The target was 60S ribosomal protein L27 from Anaeramoeba flamelloides.

Target sequence: MNIYKEKKAVILLRGRFAGRKAVVIQNWDEANPKGYNFPHCLVVGIDHYPKKINRQMKKRQKARRSSVKPFVKVVNQAHLMPTRYNISLNVSKKKANLKLFGDVSTRSEMKKELKKALTKKYLNGKNKWLFTKLRF

Starting nanobody, numbered sequentially along the chain: QVQLQESGGGLVQPGGSLRLSCTASESISRFMLLGWYRQISGKERELVARIFLKPDEIDYSDSVKGRFTITRDNTKNTVYLQMNSLKRGDTAVYYCNAAFFRRGGIRDIWGQGTQVTVSS

A model of the two together, with the target as the first chain:
């Protein structure tokens, strides 16, 4: 049974981003013939969480505070915890995949697309759980 | 401080069964996950099986699927690993592991380990 399927929201258990919330973009339950000898996922997560805004803030201040800074990472499935949430980012697989992750330039462009998608979700009030720090 | 106590290891013939137990010193309903890792001599510690408590999900390594079953008893603060159809390759020290969220971070705790030896 694949508990880390695409769109699954997960929590990272190890590494620099331990405790951070993320969404599975791609999943491999078996060793990848191209060098990963463990089950893994490509994930996009929240590096810097957005801040609250109000109607009294200026337009530029609102834009800065509501921006989501993502991270993109390949993670060993043993270092992930599943959640009950499934989150659709509406980013095509052509724009977000492991092939793009492998090159600095294409990784940067993919990260920009994922940032746009995440920021849109936040501003529309969608998936609120994803945009808050992990709590007890 | 939370402590984990393993029991149930021992010597068994190939094809045999063992049941490992791991009891926590606190309520396990507060944990993120509980499970079992093993260390085969000369290798790194590897995941065997684990239970996530929210949501209620179970994760098995491919090498043990269909042979091992992890269960829990919240009233006894205990997680069990039923190991059936044991093979010589299952010989290892088995460690209970738990993770929980405290003071803004994820904390891992480990038991002392229990030896499982599969030999004729």
């Amino acid at each position: 049974m694949n508990i880390y399927k695409e769109k699954k929201a997960v929590i990272l258990l190890r590494g620099r981003f331990a405790g951070r919330k993320a969404v599975v973009i791609q999943n491999w339950d078996e060793a990848n013939p191209k060098g990963y000898n463990f089950p893994h996922c490509l994930v996009v997560g929240i590096d810097h969480y957005p801040k609250k805004i109000n109607r009294q803030m200026k337009k530029r201040q609102k834009a800065r505070r509501s921006s989501v800074k993502p991270f993109v990472k390949v993670v060993n499935q043993a270092h992930l915890m599943p959640t009950r949430y499934n989150i659709s980012l509406n980013v095509s697989k052509k724009k977000a995949n492991l092939k793009l992750f492998g090159d600095v330039s294409t990784r940067s462009e993919m990260k920009k697309e994922l940032k746009k998608a995440l920021t849109k979700k936040y501003l529309n009030g969608k998936n609120k759980w994803l945009f808050t720090k992990l709590r007890f | 401080q939370v402590q984990l106590q393993e029991s149930g290891g021992g010597l068994v013939q190939p094809g045999g069964s063992l049941r490992l137990s791991c009891t926590a010193s606190e309520s396990i309903s507060r944990f993120m996950l509980l499970g079992w890792y093993r260390q085969i001599s000369g290798k790194e510690r590897e995941l065997v099986a684990r239970i996530f408590l929210k949501p209620d999900e179970i994760d098995y390594s491919d090498s043990v699927k269909g042979r091992f079953t992890i269960t829990r008893d919240n009233t006894k603060n205990t997680v069990y690993l039923q190991m059936n159809s044991l093979k010589r390759g299952d010989t290892a020290v088995y460690y209970c592991n738990a993770a929980f969220f405290r003071r803004g971070g994820i904390r891992d705790i480990w038991g002392q380990g229990t030896q499982v030896t599969v030999s004729s």

Every structure and outcome below was computed by prediction, and none was measured.

## Trial 1: Phe52

Should the binder's Phe52 be changed to Ile, the prediction ran, recognition of the target would deteriorate sharply. In CDR2, Phe52 lay against target Met81 and Pro82, whereas Ile reached only Pro82. Both side chains are hydrophobic, so the ring's size and flat shape probably mattered. Phe stayed.

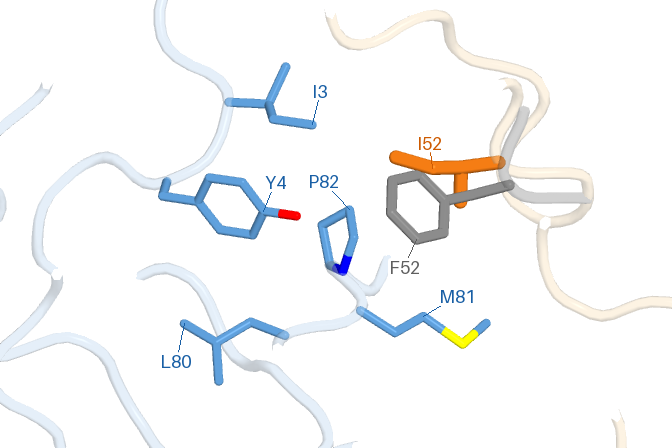
Phe52 to Ile, with the old side chain gray, the new one orange and target residues, including Met81 and Pro82, blue. Dashes in these pictures mark polar contacts in a single prediction; the text counts only contacts that most of the models share.

## Trial 2: Phe52 and Pro55

The computed guess was that Phe52 to Val with Pro55 to Leu weakened binding greatly. These CDR2 residues had covered the target from Met81 to Thr83, but the variant could not be placed reliably and was dropped. Losing the ring was a plausible cause, though not an isolated one.

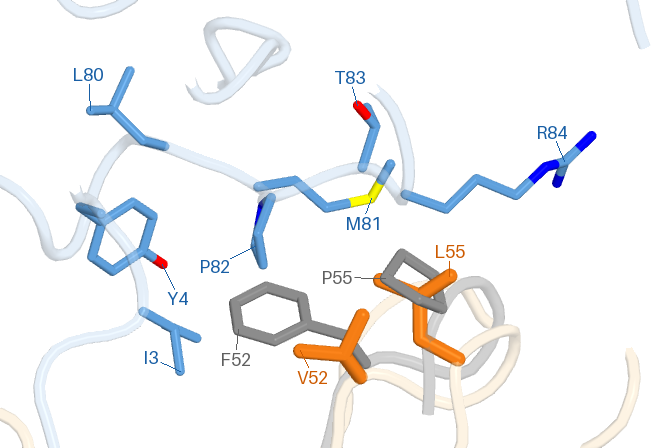
Phe52 to Val and Pro55 to Leu beside target Met81, Pro82 and Thr83.

## Trial 3: Edits in all three loops

Relative to the running best, Leu33 to Met, Glu57 to Asp, Asp59 to Pro and Phe101 to Ala greatly weakened the predicted association. The original residues had touched target Leu13, Pro82, Ile3 and the Leu134–Phe136 patch, respectively. No dependable binding geometry emerged to show which edit hurt, and all were discarded.

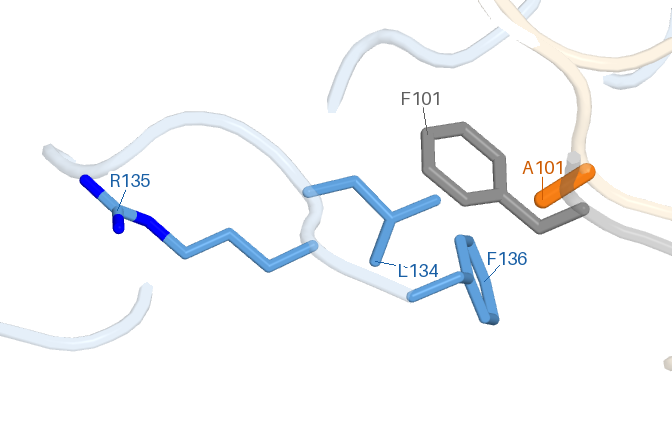
Phe101 to Ala beside target Leu134, Arg135 and Phe136.

## Trial 4: Asp108

The Asp108 to Glu variant was predicted to be better able to bind the target, and became the running best. Either acid at this CDR3 position formed a salt bridge with target Arg14. With Glu, binder Tyr37 also hydrogen-bonded to Arg14, and binder Lys54 met target Phe136. The extra methylene may have preserved the charge pair while letting the binder settle more favorably.

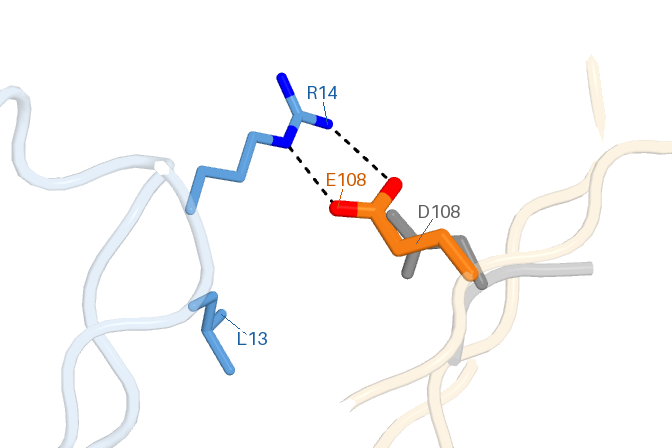
Asp108 to Glu beside target Leu13 and Arg14.

## Trial 5: Edits in CDR1 and CDR2

Computed for Phe31 to Tyr, Arg50 to Ile, Phe52 to Leu and Lys54 to Trp: far weaker binding. The variant had no trustworthy placement and was set aside. Binder Arg50 had hydrogen-bonded to target Tyr4 and the backbone of Gln77, Ala78 and Leu80, which an Ile side chain cannot do. The Phe52 ring went too, so no single edit could be blamed.

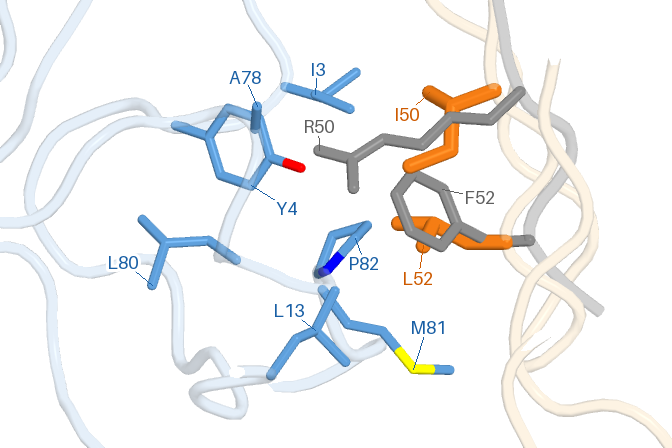
Arg50 to Ile and Phe52 to Leu, laid onto the earlier pose, near target Tyr4, Ala78 and Met81.

## Trial 6: Leu34 and Ile106

With Leu34 to Ile and Ile106 to Val, recognition was expected to improve, and both edits were kept. Position 34 in CDR1 had no consistent contact before or after. In CDR3, the smaller Val still met target Leu13 but traded Gly19 for Ala18. A neater fit there or an indirect effect of Ile34 could have been responsible.

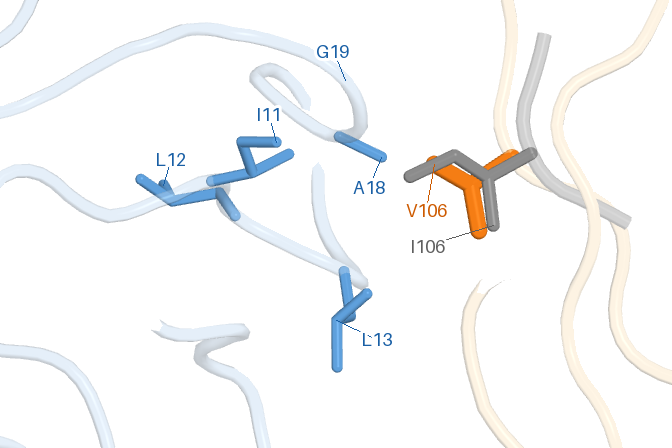
Ile106 to Val beside target Leu13, Ala18 and Gly19.

## Trial 7: Phe52 and Ile58

The prediction was that Phe52 to Val with Ile58 to Tyr weakened binding greatly, so neither was retained. Val still touched target Met81 and Pro82 but lost Ile3, which Phe had reached in the running best and Tyr58 only grazed. Binder Tyr37 switched from target Arg14 to the Ala78 backbone, while binder Lys54 and Glu57 lost their contacts, suggesting a wider disturbance.

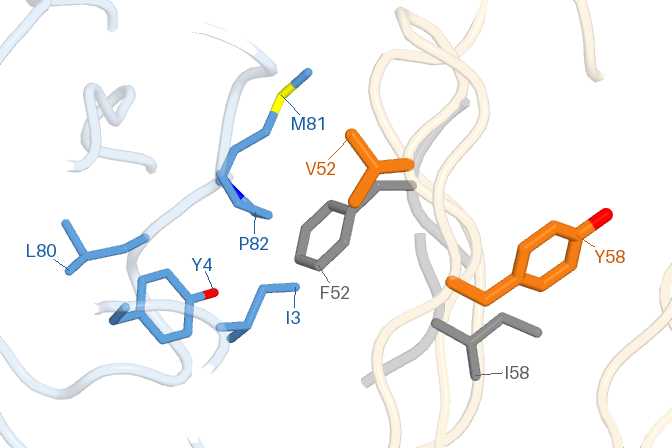
Phe52 to Val and Ile58 to Tyr near target Ile3, Met81 and Pro82.

## Trial 8: Met32 and Val106

Against the running best, Met32 to Val with Val106 to Tyr left the modelled association much weaker. In CDR1, Val32 held target Met81 but lost Phe136, while Tyr106 held target Leu13 but lost Ala18. Contacts made by binder Leu33, Tyr37 and Lys54 also disappeared, despite gains elsewhere. Val may have been too short, or Tyr too bulky, and both were dropped.

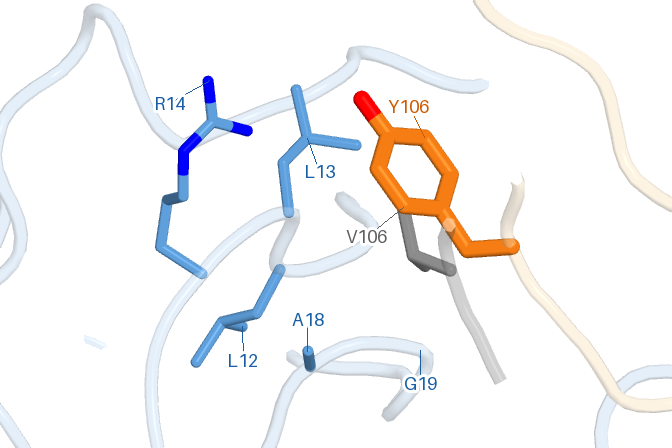
Val106 to Tyr beside target Leu13, Arg14 and Ala18.

## Trial 9: Ile58

The Ile58 to Val variant was predicted to bind about equally well, and was not adopted. Neither side chain steadily touched the target, which probably explains the tolerance. Binder Glu57 lost target Pro82 at no apparent cost.

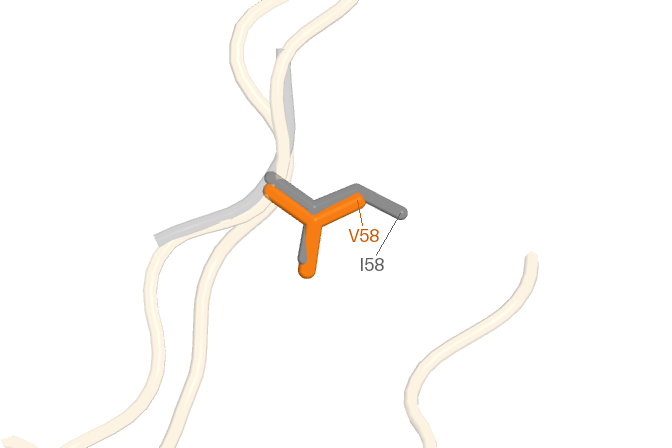
Ile58 to Val, with no target residue near enough to draw.

## Trial 10: Leu33

For Leu33 to Asp, the computed result was weaker binding, so Leu remained. Asp kept this CDR1 position's contact with target Leu13 and added a salt bridge to Arg14. Other contacts formed too, but binder Tyr37, Pro55 and Glu57 let go of target Arg14, Thr83 and Pro82, respectively. Another acid may have offered little where Glu108 already paired with Arg14, while sitting poorly against hydrophobic Leu13.

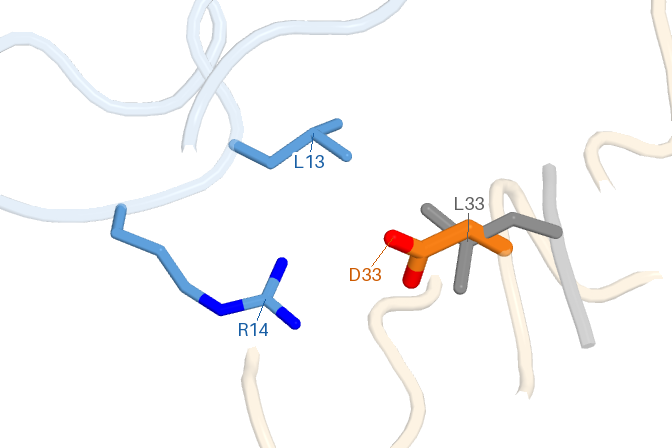
Leu33 to Asp beside target Leu13 and Arg14.

## Trial 11: Arg30, Pro55, Glu57 and Phe101

With Arg30 to Ser, Pro55 to Leu, Glu57 to Leu and Phe101 to Tyr, recognition was expected to improve, and the set was carried forward. Ser30, like Arg, only brushed target Phe136. Leu55 spread from target Thr83 onto Pro82 and Arg84, and Leu57 exchanged target Pro82 for Ile3. Tyr101 kept the ring against target Leu134 and Phe136 while adding a hydrogen bond to the Leu134 backbone. Binder Met32 also gained target Leu13. Broader nonpolar contact and the new bond may both have helped, but this trial could not divide the credit.

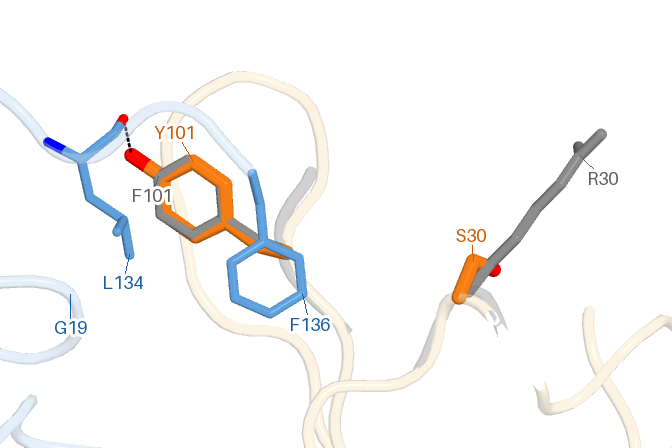
Phe101 to Tyr and Arg30 to Ser near target Leu134 and Phe136.

## Trial 12: Asp59

The computed guess was that Asp59 to Ser left binding essentially unchanged, and Asp stayed. Asp had rested on target Ile3, which the smaller Ser only skimmed, so this CDR2 contact seemed to contribute little.

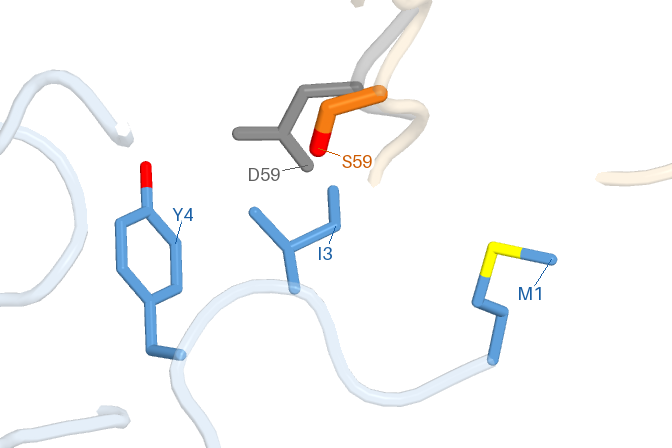
Asp59 to Ser beside target Met1, Ile3 and Tyr4.

## Trial 13: Leu57

Relative to the running best, Leu57 to Phe greatly weakened the predicted association and was rejected. Phe still met target Ile3, but binder Met32, Leu55 and Asp59 lost target Leu13, Arg84 and Ile3, respectively. The larger, rigid ring may have pushed its neighbors out of place.

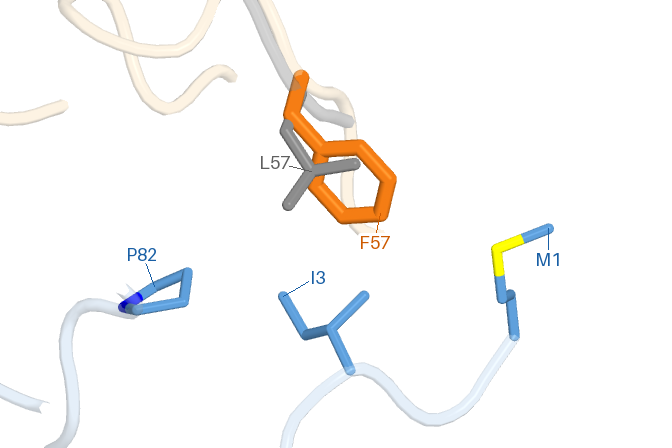
Leu57 to Phe beside target Met1, Ile3 and Pro82.

## Trial 14: Phe52 revisited

The Phe52 to Leu variant was predicted to be far less able to bind, so Phe remained. The binder shifted, with Leu touching target Ile11 and Met81 instead of Met81 and Pro82. New contacts formed, but binder Arg50 lost its hydrogen bonds to target Tyr4 and Gln77, and binder Met32 left target Met81. The ring apparently helped position the whole interface.

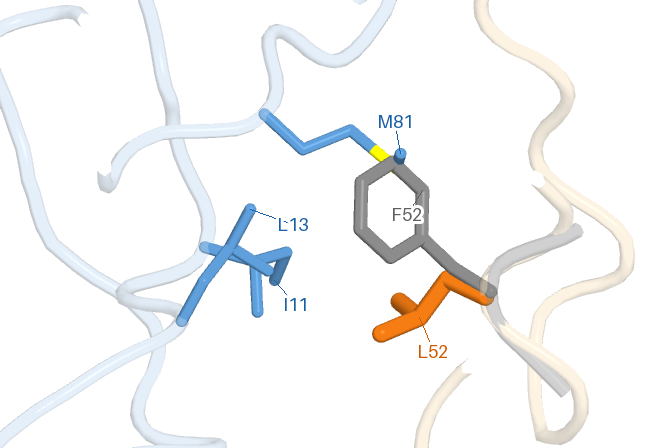
Phe52 to Leu, with the old binder laid onto the new pose, near target Ile11, Leu13 and Met81.

## Trial 15: Asp59 revisited

Computed for Asp59 to Glu: roughly unaltered binding. The longer acid kept target Ile3 and reached Tyr4 with a hydrogen bond. Such a bond may merely replace one to water, giving little net benefit. Asp was retained.

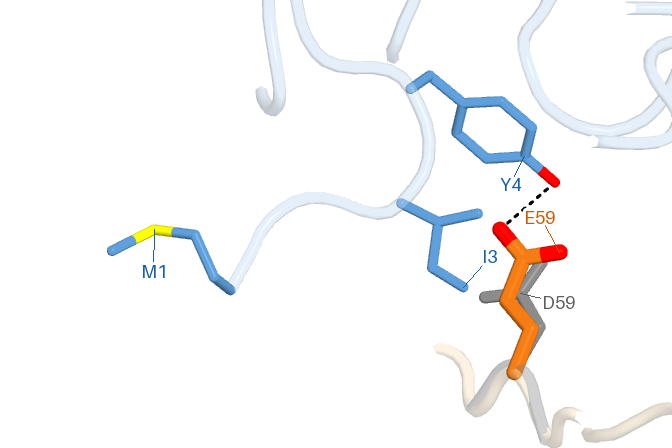
Asp59 to Glu beside target Met1, Ile3 and Tyr4.

## Trial 16: Ile58 and Tyr101

With Ile58 to Thr and Tyr101 to Phe, recognition was expected to continue much as before, and the running best stood. Position 58 grazed target Ile3 either way. Phe101 gave up the backbone hydrogen bond but still lay against target Leu134 and Phe136, suggesting that the ring mattered more than the hydroxyl.

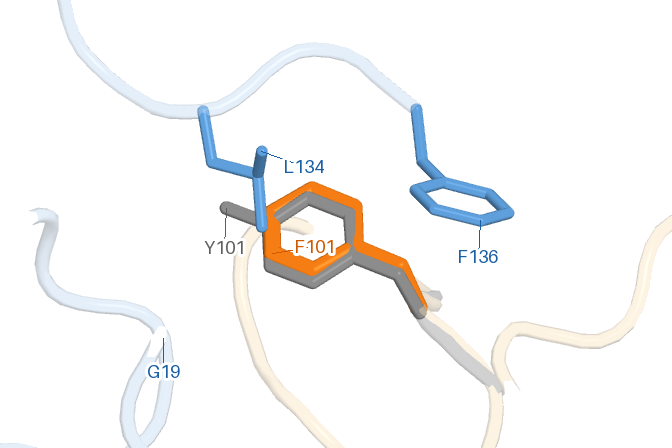
Tyr101 to Phe beside target Gly19, Leu134 and Phe136.

## Trial 17: Glu108

The prediction was that Glu108 to Asp weakened binding, so Glu was kept. The salt bridge to target Arg14 survived and binder Tyr101 gained target Arg135, but binder Met32 and Lys54 both lost target Phe136. As in trial 4, the acid's length seemed to influence contacts elsewhere.

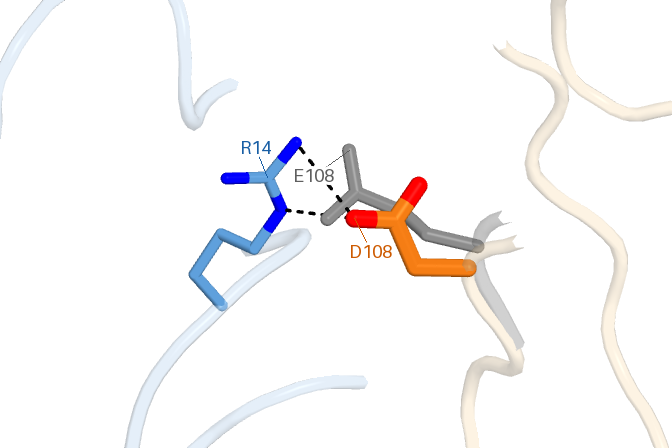
Glu108 to Asp beside target Arg14.

## What this target wants

The overall best design came from trial 11. It carried Arg30 to Ser, Leu34 to Ile, Pro55 to Leu, Glu57 to Leu, Phe101 to Tyr, Ile106 to Val and Asp108 to Glu. Its interface was confidently modelled, and its predicted binding was far better than the starting nanobody's.

Final sequence: QVQLQESGGGLVQPGGSLRLSCTASESISSFMLIGWYRQISGKERELVARIFLKLDLIDYSDSVKGRFTITRDNTKNTVYLQMNSLKRGDTAVYYCNAAFYRRGGVREIWGQGTQVTVSS

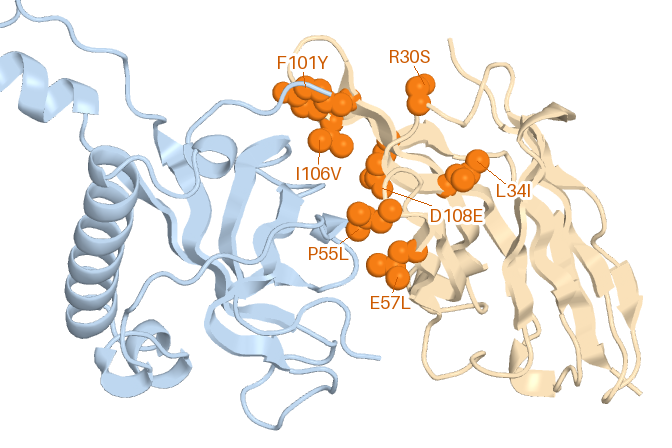
The final complex, with the target pale blue, the binder pale orange and side chains that differ from the start as orange spheres.

The predictions favor a largely hydrophobic binding face with polar anchors. The clearest preference is for Phe52 against target Met81 and Pro82. Glu108 suits target Arg14 better than the shorter Asp does. Binder Arg50, bonded to target Tyr4 and the backbone of Gln77 and Ala78, looks worth keeping, although it was never edited alone.

Around these, the favored design sets Met32, Leu33 and a compact Val106 against target Leu13, Leu55 along target Pro82 to Arg84, and Leu57 on target Ile3. An aromatic ring at 101, either Tyr or Phe, covers target Leu134 and Phe136. Most of these preferences came from combined edits and are less certain. Binder positions 58 and 59 tolerated modest changes without benefit.

The predictions argue against aliphatic replacements at binder position 52, a bulky Phe at 57 and Asp at 33. They also caution against trusting an added salt bridge or hydrogen bond before checking what the rest of the interface gives up for it.